# Design review: a minibinder against lipid-A-disaccharide synthase

The target is lipid-A-disaccharide synthase from Bacillota.

Target sequence: MKKVSILLVGGIRDEKAAKIIQNLKSGLSQREINADVQFVNTYKTQDLSIFEDKMDMVVTAGTAAIQTKLPVIQGLCLLYPWMGMDKLYQDIEKNIK

Starting binder sequence: QSLNGRLYDFLFASVLKLESQGKTPIQIGEIVKERVKVLIPLAKRGVIRSAGSKEMKDLLKTLKQRKKQAIQFIKEKEAEANN

Structure prediction before any mutation:
């Protein structure tokens, strides 16, 4: 099983982020990916540089522009899962080292 | 680009536009549910016209799944609003 570390960023409540993380990890596990997911609320933290050496990629839960050296993956479907989740999983897979 | 990929792009653009207009998650869910409902009979006709092509069958399956998921999403958001 491949391992990946994902920084989930968005302006969402911690309770909602926890549910999103659970769903994301479950979906990635079905694709044989073991994800470690850490949430950052971008309204509270605007500098992501402390994460850039320890995380593989950023996934956004929303539409805010994110400044980082890490690959940035759009995760709007995390808020509206009926759009479909496959594109997100595929984008994550493409960014695994 | 696959038909399912084009559906994803359409739904993505729809959500972005509706959020920019200030629509609530419930409103977005209802609007998208109705759009998907309109597309289902068109996809059914497409399956017949293509003699049951895999791509058209996959699109129809996906549309039905998106409708079901939108209905469930709306129910969940309504339950949250009542708490």
């Amino acid at each position: 099983m491949k391992k990946v570390s994902i920084l989930l960023v968005g302006g969402i409540r911690d309770e909602k982020a926890a549910k999103i993380i659970q769903n994301l990890k479950s979906g990635l596990s079905q694709r044989e990916i073991n994800a470690d997911v850490q949430f950052v609320n971008t309204y509270k933290t605007q500098d992501l540089s402390i994460f850039e050496d320890k995380m593989d990629m950023v996934v956004t839960a929303g539409t805010a522009a994110i400044q980082t050296k890490l690959p940035v993956i759009q995760g709007l479907c995390l808020l509206y899962p009926w759009m479909g989740m496959d594109k997100l999983y595929q984008d994550i897979e493409k960014n695994i080292k | 680009q696959s038909l399912n990929g084009r559906l994803y792009d359409f739904l993505f653009a729809s959500v972005l536009k509706l959020e920019s207009q200030g629509k609530t998650p419930i409103q977005i869910g209802e609007i998208v549910k109705e759009r998907v409902k309109v597309l289902i009979p068109l996809a059914k006709r497409g399956v017949i016209r293509s003699a049951g092509s895999k791509e058209m069958k996959d699109l129809l399956k996906t549309l039905k799944q998106r409708k079901k998921q939108a209905i469930q999403f709306i129910k969940e958001k309504e339950a949250e609003a009542n708490n």

All structures and binding effects described here are computed predictions, not measurements.

## The contacts around target Tyr80, Trp82 and Met83

The first mutant of the binder is Glu19Tyr + Phe73Asp. Glu19 hydrogen-bonds to target Tyr80, while Phe73 rests against target Tyr80 and Trp82. Predicted binding is far weaker than for the starting design, and no reliable pose emerges. Losing the hydrogen bond, or putting a carboxylate against two aromatic rings, could be responsible.

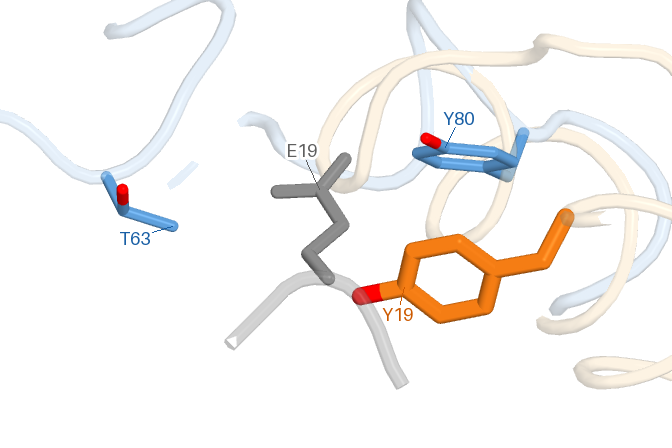
Glu19Tyr overlaid on the earlier pose near target Thr63 and Tyr80, with the old side chain gray, the new one orange and target residues blue. Each close-up shows one of several predicted models, with close polar atoms joined by dashes; some don't hold up in repeat predictions, and the text doesn't count them.

Tyr8Asp + Ala70Val replaces a ring lying on target Met83 and Lys87 and a methyl group touching target Trp82. The mutant ranks worse. Val70 still meets Trp82, but Asp8 only grazes target Met83 and Gly84, and binder Arg66 loses Met83. Poorer coverage of that methionine is a plausible cause.

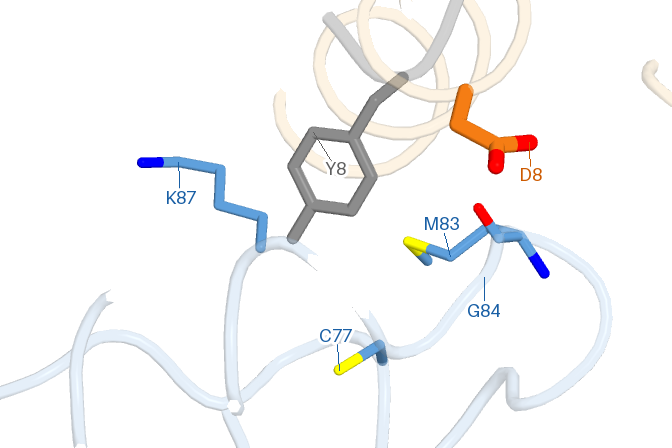
Tyr8Asp beside target Met83, Gly84 and Lys87.

Tyr8Gln + Gln69Asp removes the same ring and shortens a side chain that lies on target Trp82. Predicted affinity decreases sharply. The binder cannot be placed with confidence, perhaps because both changes take away packing surface.

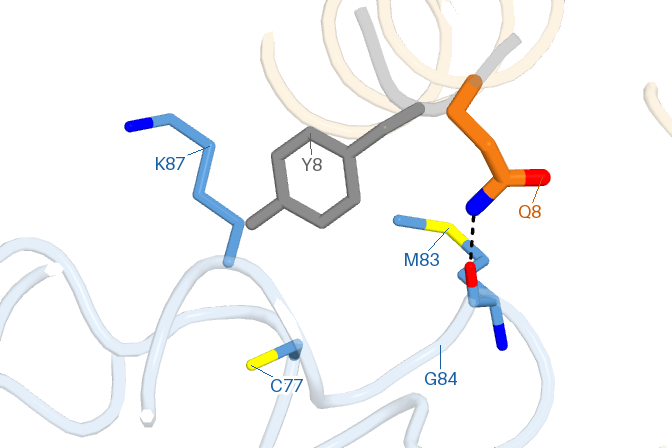
Tyr8Gln with target Cys77, Met83, Gly84 and Lys87.

Tyr8Gln + Glu19Ile again removes the ring, along with the hydrogen-bond partner of target Tyr80. This pair is predicted to bind worse. Gln8 hydrogen-bonds to the backbone of target Gly84 and Ile19 meets target Leu76, but these gains apparently cannot replace the contacts lost with target Tyr80, Met83 and Lys87.

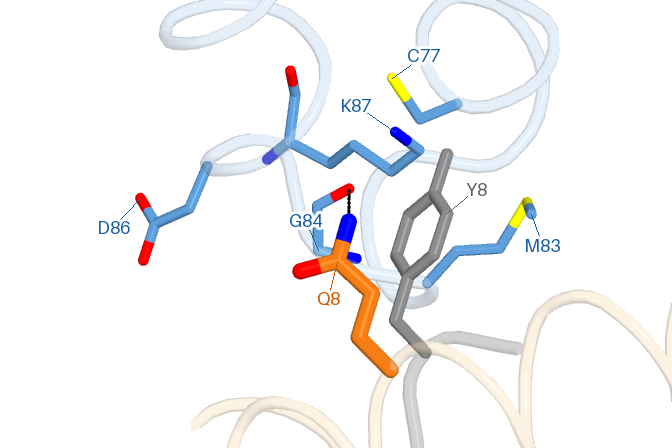
Tyr8Gln near target Met83, Gly84, Asp86 and Lys87.

## Target Leu76, Trp82 and Lys16

In Leu16Phe + Gln69Glu, the outgoing leucine touches target Thr63 and Leu76, and the glutamine touches target Trp82. Predicted binding is stronger, and this mutant replaces the start as the working design. Both new residues keep the same partners, while binder Val15 and Arg66 each lose a contact with target Met83. The contacts do not explain the gain.

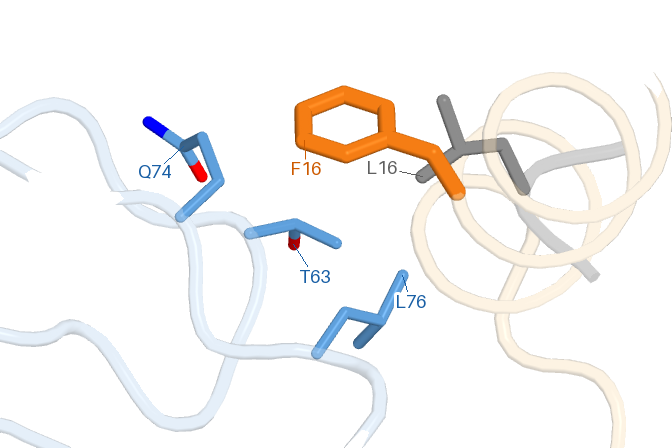
Leu16Phe beside target Thr63, Gln74 and Leu76.

Leu11His + Glu69Ile alters the residues lying against target Met83 and Trp82, respectively. It ranks far worse than the working design and has no dependable pose. A polar imidazole may be a poor partner for methionine, although Ile69 could also contribute.

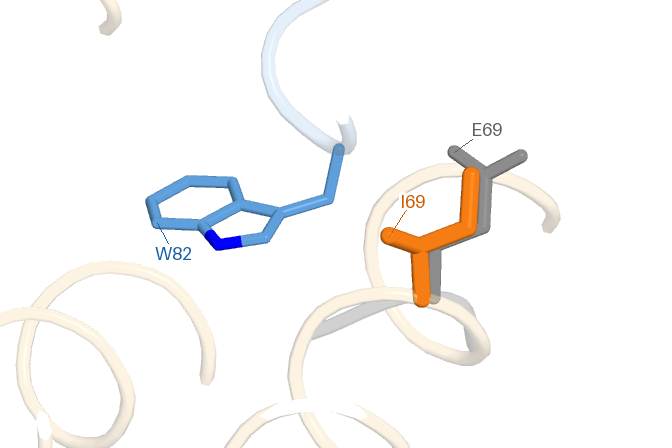
Glu69Ile overlaid on the earlier pose beside target Trp82.

Ala70Leu + Lys77Glu enlarges the alanine on target Trp82 and reverses a positive charge close to target Lys16. Predicted affinity increases, and both changes join the working design. Leu70 lies against Trp82, Glu77 forms a salt bridge with Lys16, and binder Val15 regains target Met83. Fuller coverage of the indole and the switch from repulsion to attraction may both help.

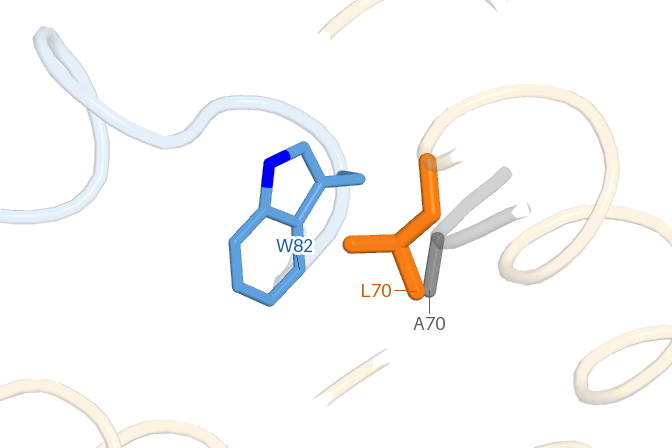
Ala70Leu next to target Trp82.

Tyr8Gln + Phe16Glu exchanges two rings, the first on target Met83, Gly84 and Lys87 and the second on target Thr63 and Leu76. The mutant is predicted to bind more weakly. Both polar replacements hardly reach those partners. Binder Glu80 gains a salt bridge to target Lys16, but the lost packing seems to matter more.

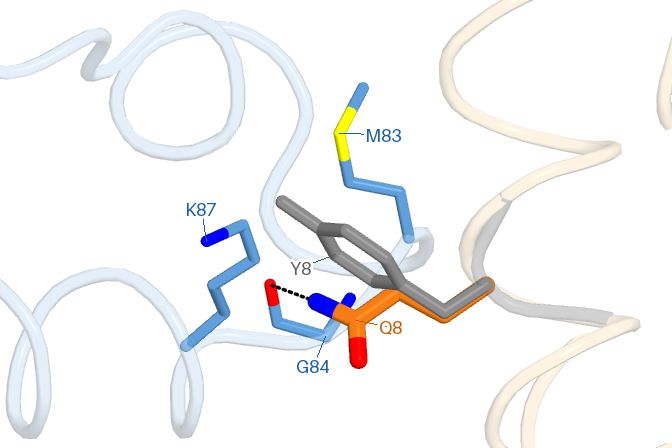
Tyr8Gln alongside target Met83, Gly84 and Lys87.

Glu19Arg + Leu70Lys puts positive charges where the binder hydrogen-bonds to target Tyr80 and covers target Trp82. Predicted binding is much weaker, and the bound arrangement becomes uncertain. Arginine's side chain cannot accept a hydrogen bond as glutamate's does, and lysine may be costly to bury beside the indole.

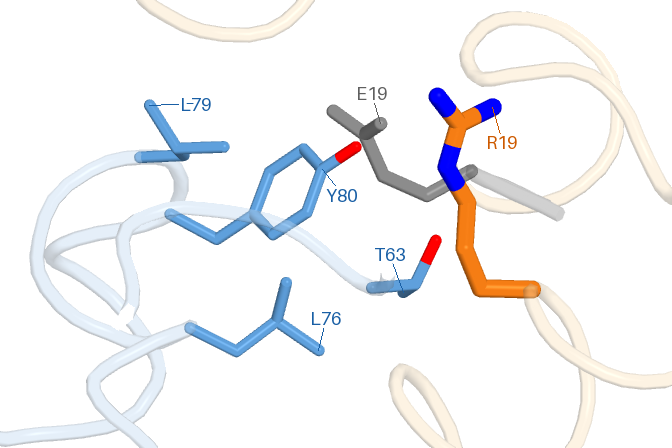
Glu19Arg with target Thr63, Leu76, Leu79 and Tyr80.

Leu11Ala + Leu70Gly trims the leucines that contact target Met83 and Trp82. A large decrease in predicted affinity follows, with no trustworthy pose. Both changes remove hydrophobic surface, and glycine may also loosen the binder's third helix.

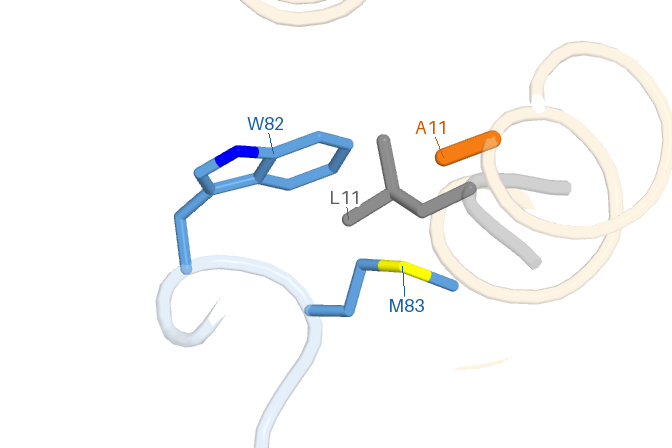
Leu11Ala near target Trp82 and Met83.

Phe16Leu + Gln27Glu restores leucine in place of the ring on target Thr63 and Leu76, and alters a second-helix residue with no lasting target contact. The mutant is predicted to bind more tightly and becomes the working design. Leu16 touches only Leu76, and Glu27 still lacks a steady partner. Elsewhere, binder Leu11 reaches target Trp82, binder Phe73 meets target Pro81, and binder Glu80 pairs with target Lys16. The benefit may come from a small shift in seating, which cannot be assigned to either change alone.

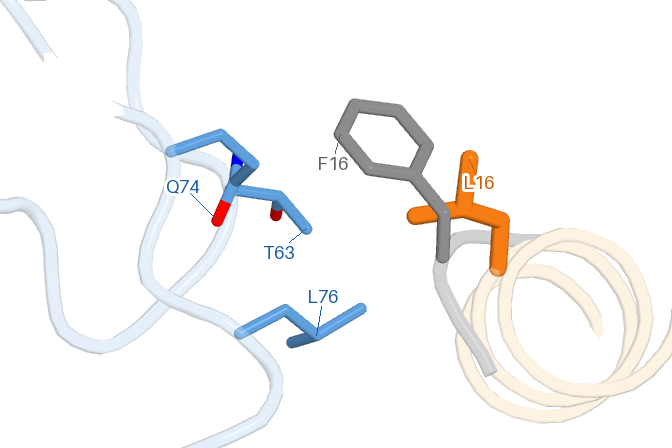
Phe16Leu with target Thr63, Gln74 and Leu76.

## The hydrophobic patch and the neighbouring target lysines

Phe12Ser + Glu69Leu replaces a ring spanning target Gln74, Leu76 and Met83, together with the glutamate on target Trp82. It ranks worse. Leu69 keeps the tryptophan contact, whereas Ser12 only brushes Leu76 and Met83, so the missing ring is the likelier cause.

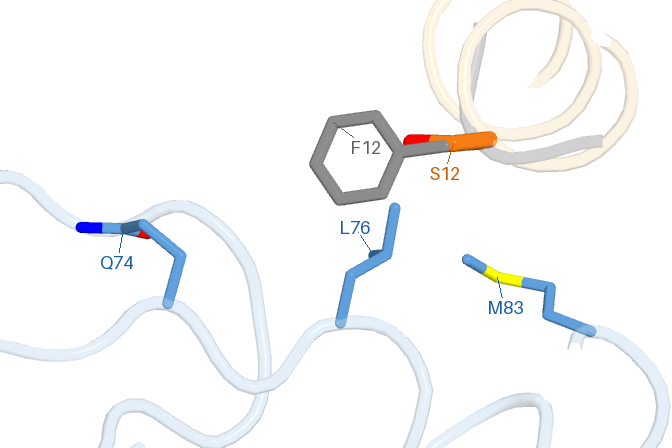
Phe12Ser beside target Gln74, Leu76 and Met83.

Leu70Pro + Glu80Val changes the leucine on target Trp82 and a glutamate that pairs with target Lys16 and Lys19. The mutant is predicted to bind far worse, and its placement is unresolved. Proline probably disrupts the third helix, and valine cannot form salt bridges.

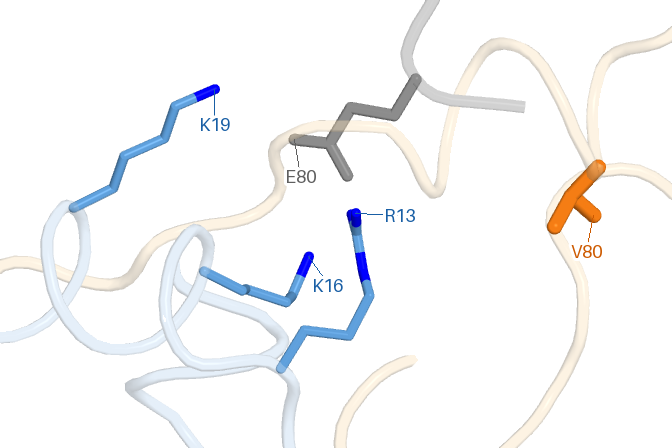
Glu80Val overlaid on the earlier pose near target Arg13, Lys16 and Lys19.

In Val15Met + Glu77Trp, the outgoing valine sits among target Leu76, Tyr80, Trp82 and Met83, and the glutamate pairs with target Lys16. Predicted affinity decreases greatly. Met15 misses Met83, Trp77 scarcely reaches Lys16, and binder Tyr8, Leu16 and Ile28 each lose a contact. Besides the cost of the lost salt bridge, the longer methionine may push its neighbours off the target.

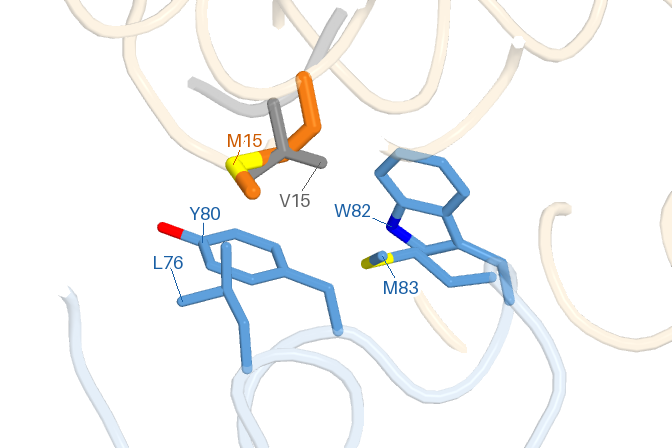
Val15Met among target Leu76, Tyr80, Trp82 and Met83.

Val15Leu + Phe73Tyr adds a carbon to that central valine and a hydroxyl to the ring on target Tyr80, Pro81 and Trp82. Predicted binding is far weaker. Both residues keep their partners, and Tyr73 even hydrogen-bonds to the backbone of target Leu79. However, binder Tyr8 loses target Gly84 and binder Leu16 loses target Leu76, as in the Met15 mutant. The shared losses suggest crowding at position 15, though neither mutant isolates it.

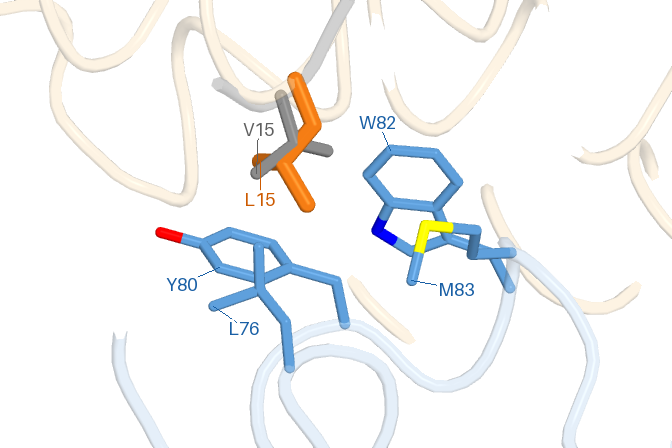
Val15Leu among target Leu76, Tyr80, Trp82 and Met83.

Leu11Phe + Glu19Ile enlarges the leucine on target Trp82 and Met83 and replaces the glutamate bonded to target Tyr80. This combination ranks far worse and yields no credible pose. The ring may not fit the leucine's space, and isoleucine cannot supply the hydrogen bond.

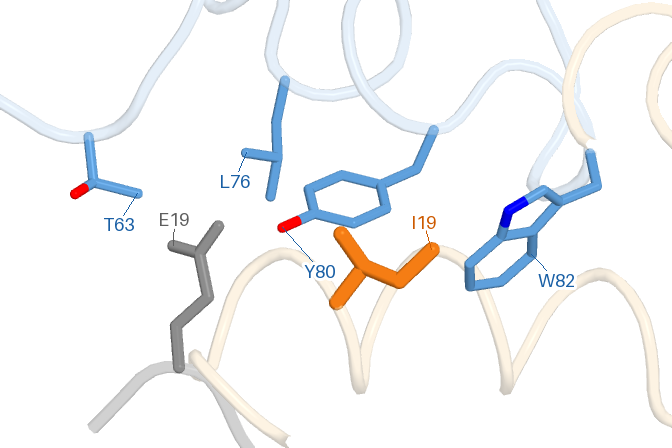
Glu19Ile overlaid on the earlier pose near target Thr63, Leu76, Tyr80 and Trp82.

Leu70Val + Glu80Tyr shortens the side chain on target Trp82 and replaces the acidic partner of target Lys16 and Lys19. The mutant is predicted to bind more weakly. Val70 retains Trp82, while Tyr80 of the binder lies against target Arg13 and hydrogen-bonds to it. That contact may be worth less than the salt bridges, and valine also favors helices less than leucine does.

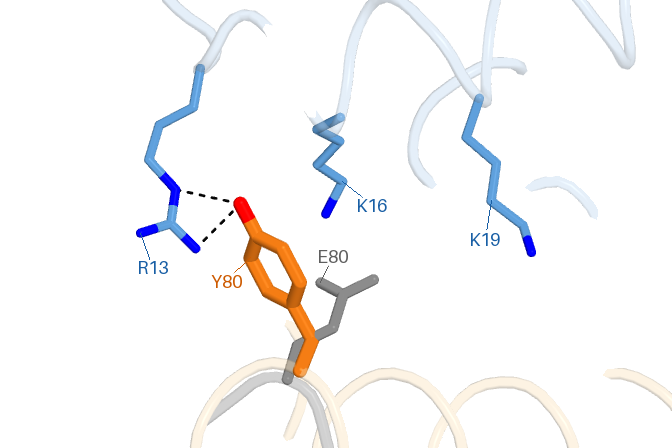
Glu80Tyr with target Arg13, Lys16 and Lys19.

## The flanks of target Trp82 and Met83

Leu11Lys + Glu69Asp swaps the leucine on target Trp82 and Met83 for a charged residue and shortens the glutamate on Trp82. Predicted affinity decreases steeply. Lys11 and Asp69 make only glancing contact with Met83 and Trp82, respectively, and binder Tyr8 and Arg66 lose packing too. A charge probably suits this nonpolar spot poorly, while aspartate seems too short to lie along the indole.

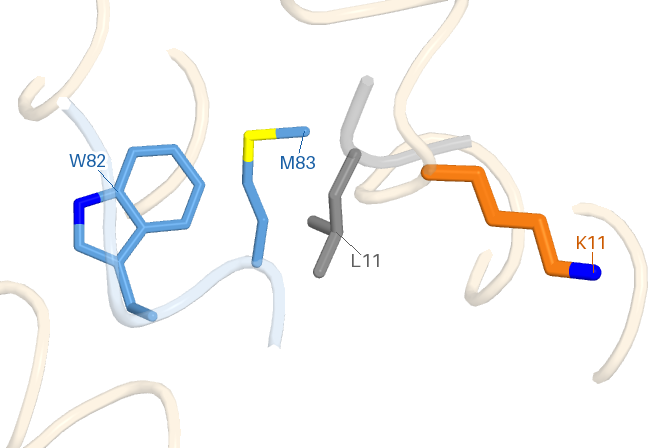
Leu11Lys beside target Trp82 and Met83.

Tyr8His + Leu70Ala shrinks the ring on target Met83, Gly84 and Lys87 and the leucine on target Trp82. The result is predicted to bind much worse. His8 keeps Met83 and Lys87 but loses Gly84, Ala70 hardly meets Trp82, and binder Leu11 loses Trp82 as well. A less enclosed tryptophan is a likely contributor.

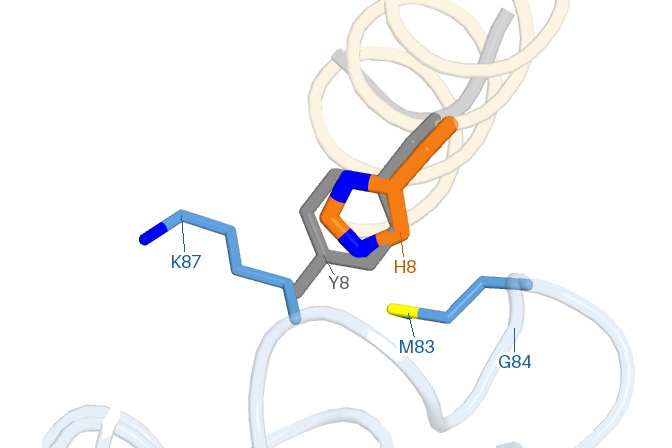
Tyr8His near target Met83, Gly84 and Lys87.

## The whole interface

The best design is the working design reached with Phe16Leu + Gln27Glu. It differs from the start by Gln27Glu + Gln69Glu + Ala70Leu + Lys77Glu, ranks far better than the start, and has a confidently predicted interface.

Final binder sequence: QSLNGRLYDFLFASVLKLESQGKTPIEIGEIVKERVKVLIPLAKRGVIRSAGSKEMKDLLKTLKQRKKELIQFIKEEEAEANN

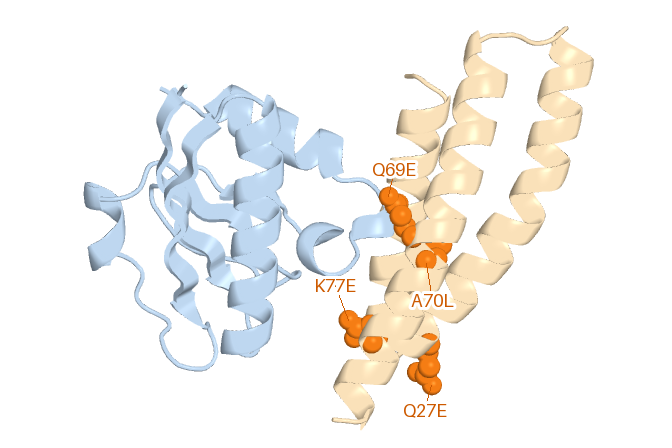
The final complex, with the target pale blue, the binder pale orange and side chains that differ from the start as orange spheres.

The predictions favor a close, largely hydrophobic fit around target Leu76, Tyr80, Trp82 and Met83. Because changes come in pairs, preferences at single positions remain inferences. On the binder's first helix, the favored residues are large aromatics at Tyr8 and Phe12, leucines at 11 and 16, a compact Val15, and Glu19 to hydrogen-bond with target Tyr80.

Binder Ile28, Val32, Leu70 and Phe73 give target Trp82 a nonpolar surround, with binder Glu69 long enough to lie against it and binder Arg66 bonding to its backbone. Acidic side chains at binder positions 77 and 80 complement target Lys16 and Lys19.

The predictions argue against shrinking the binder's contacting rings, enlarging Val15, replacing Leu11 or Glu19, placing glycine, proline or lysine at position 70, and trading established packing or salt bridges for a new hydrogen bond.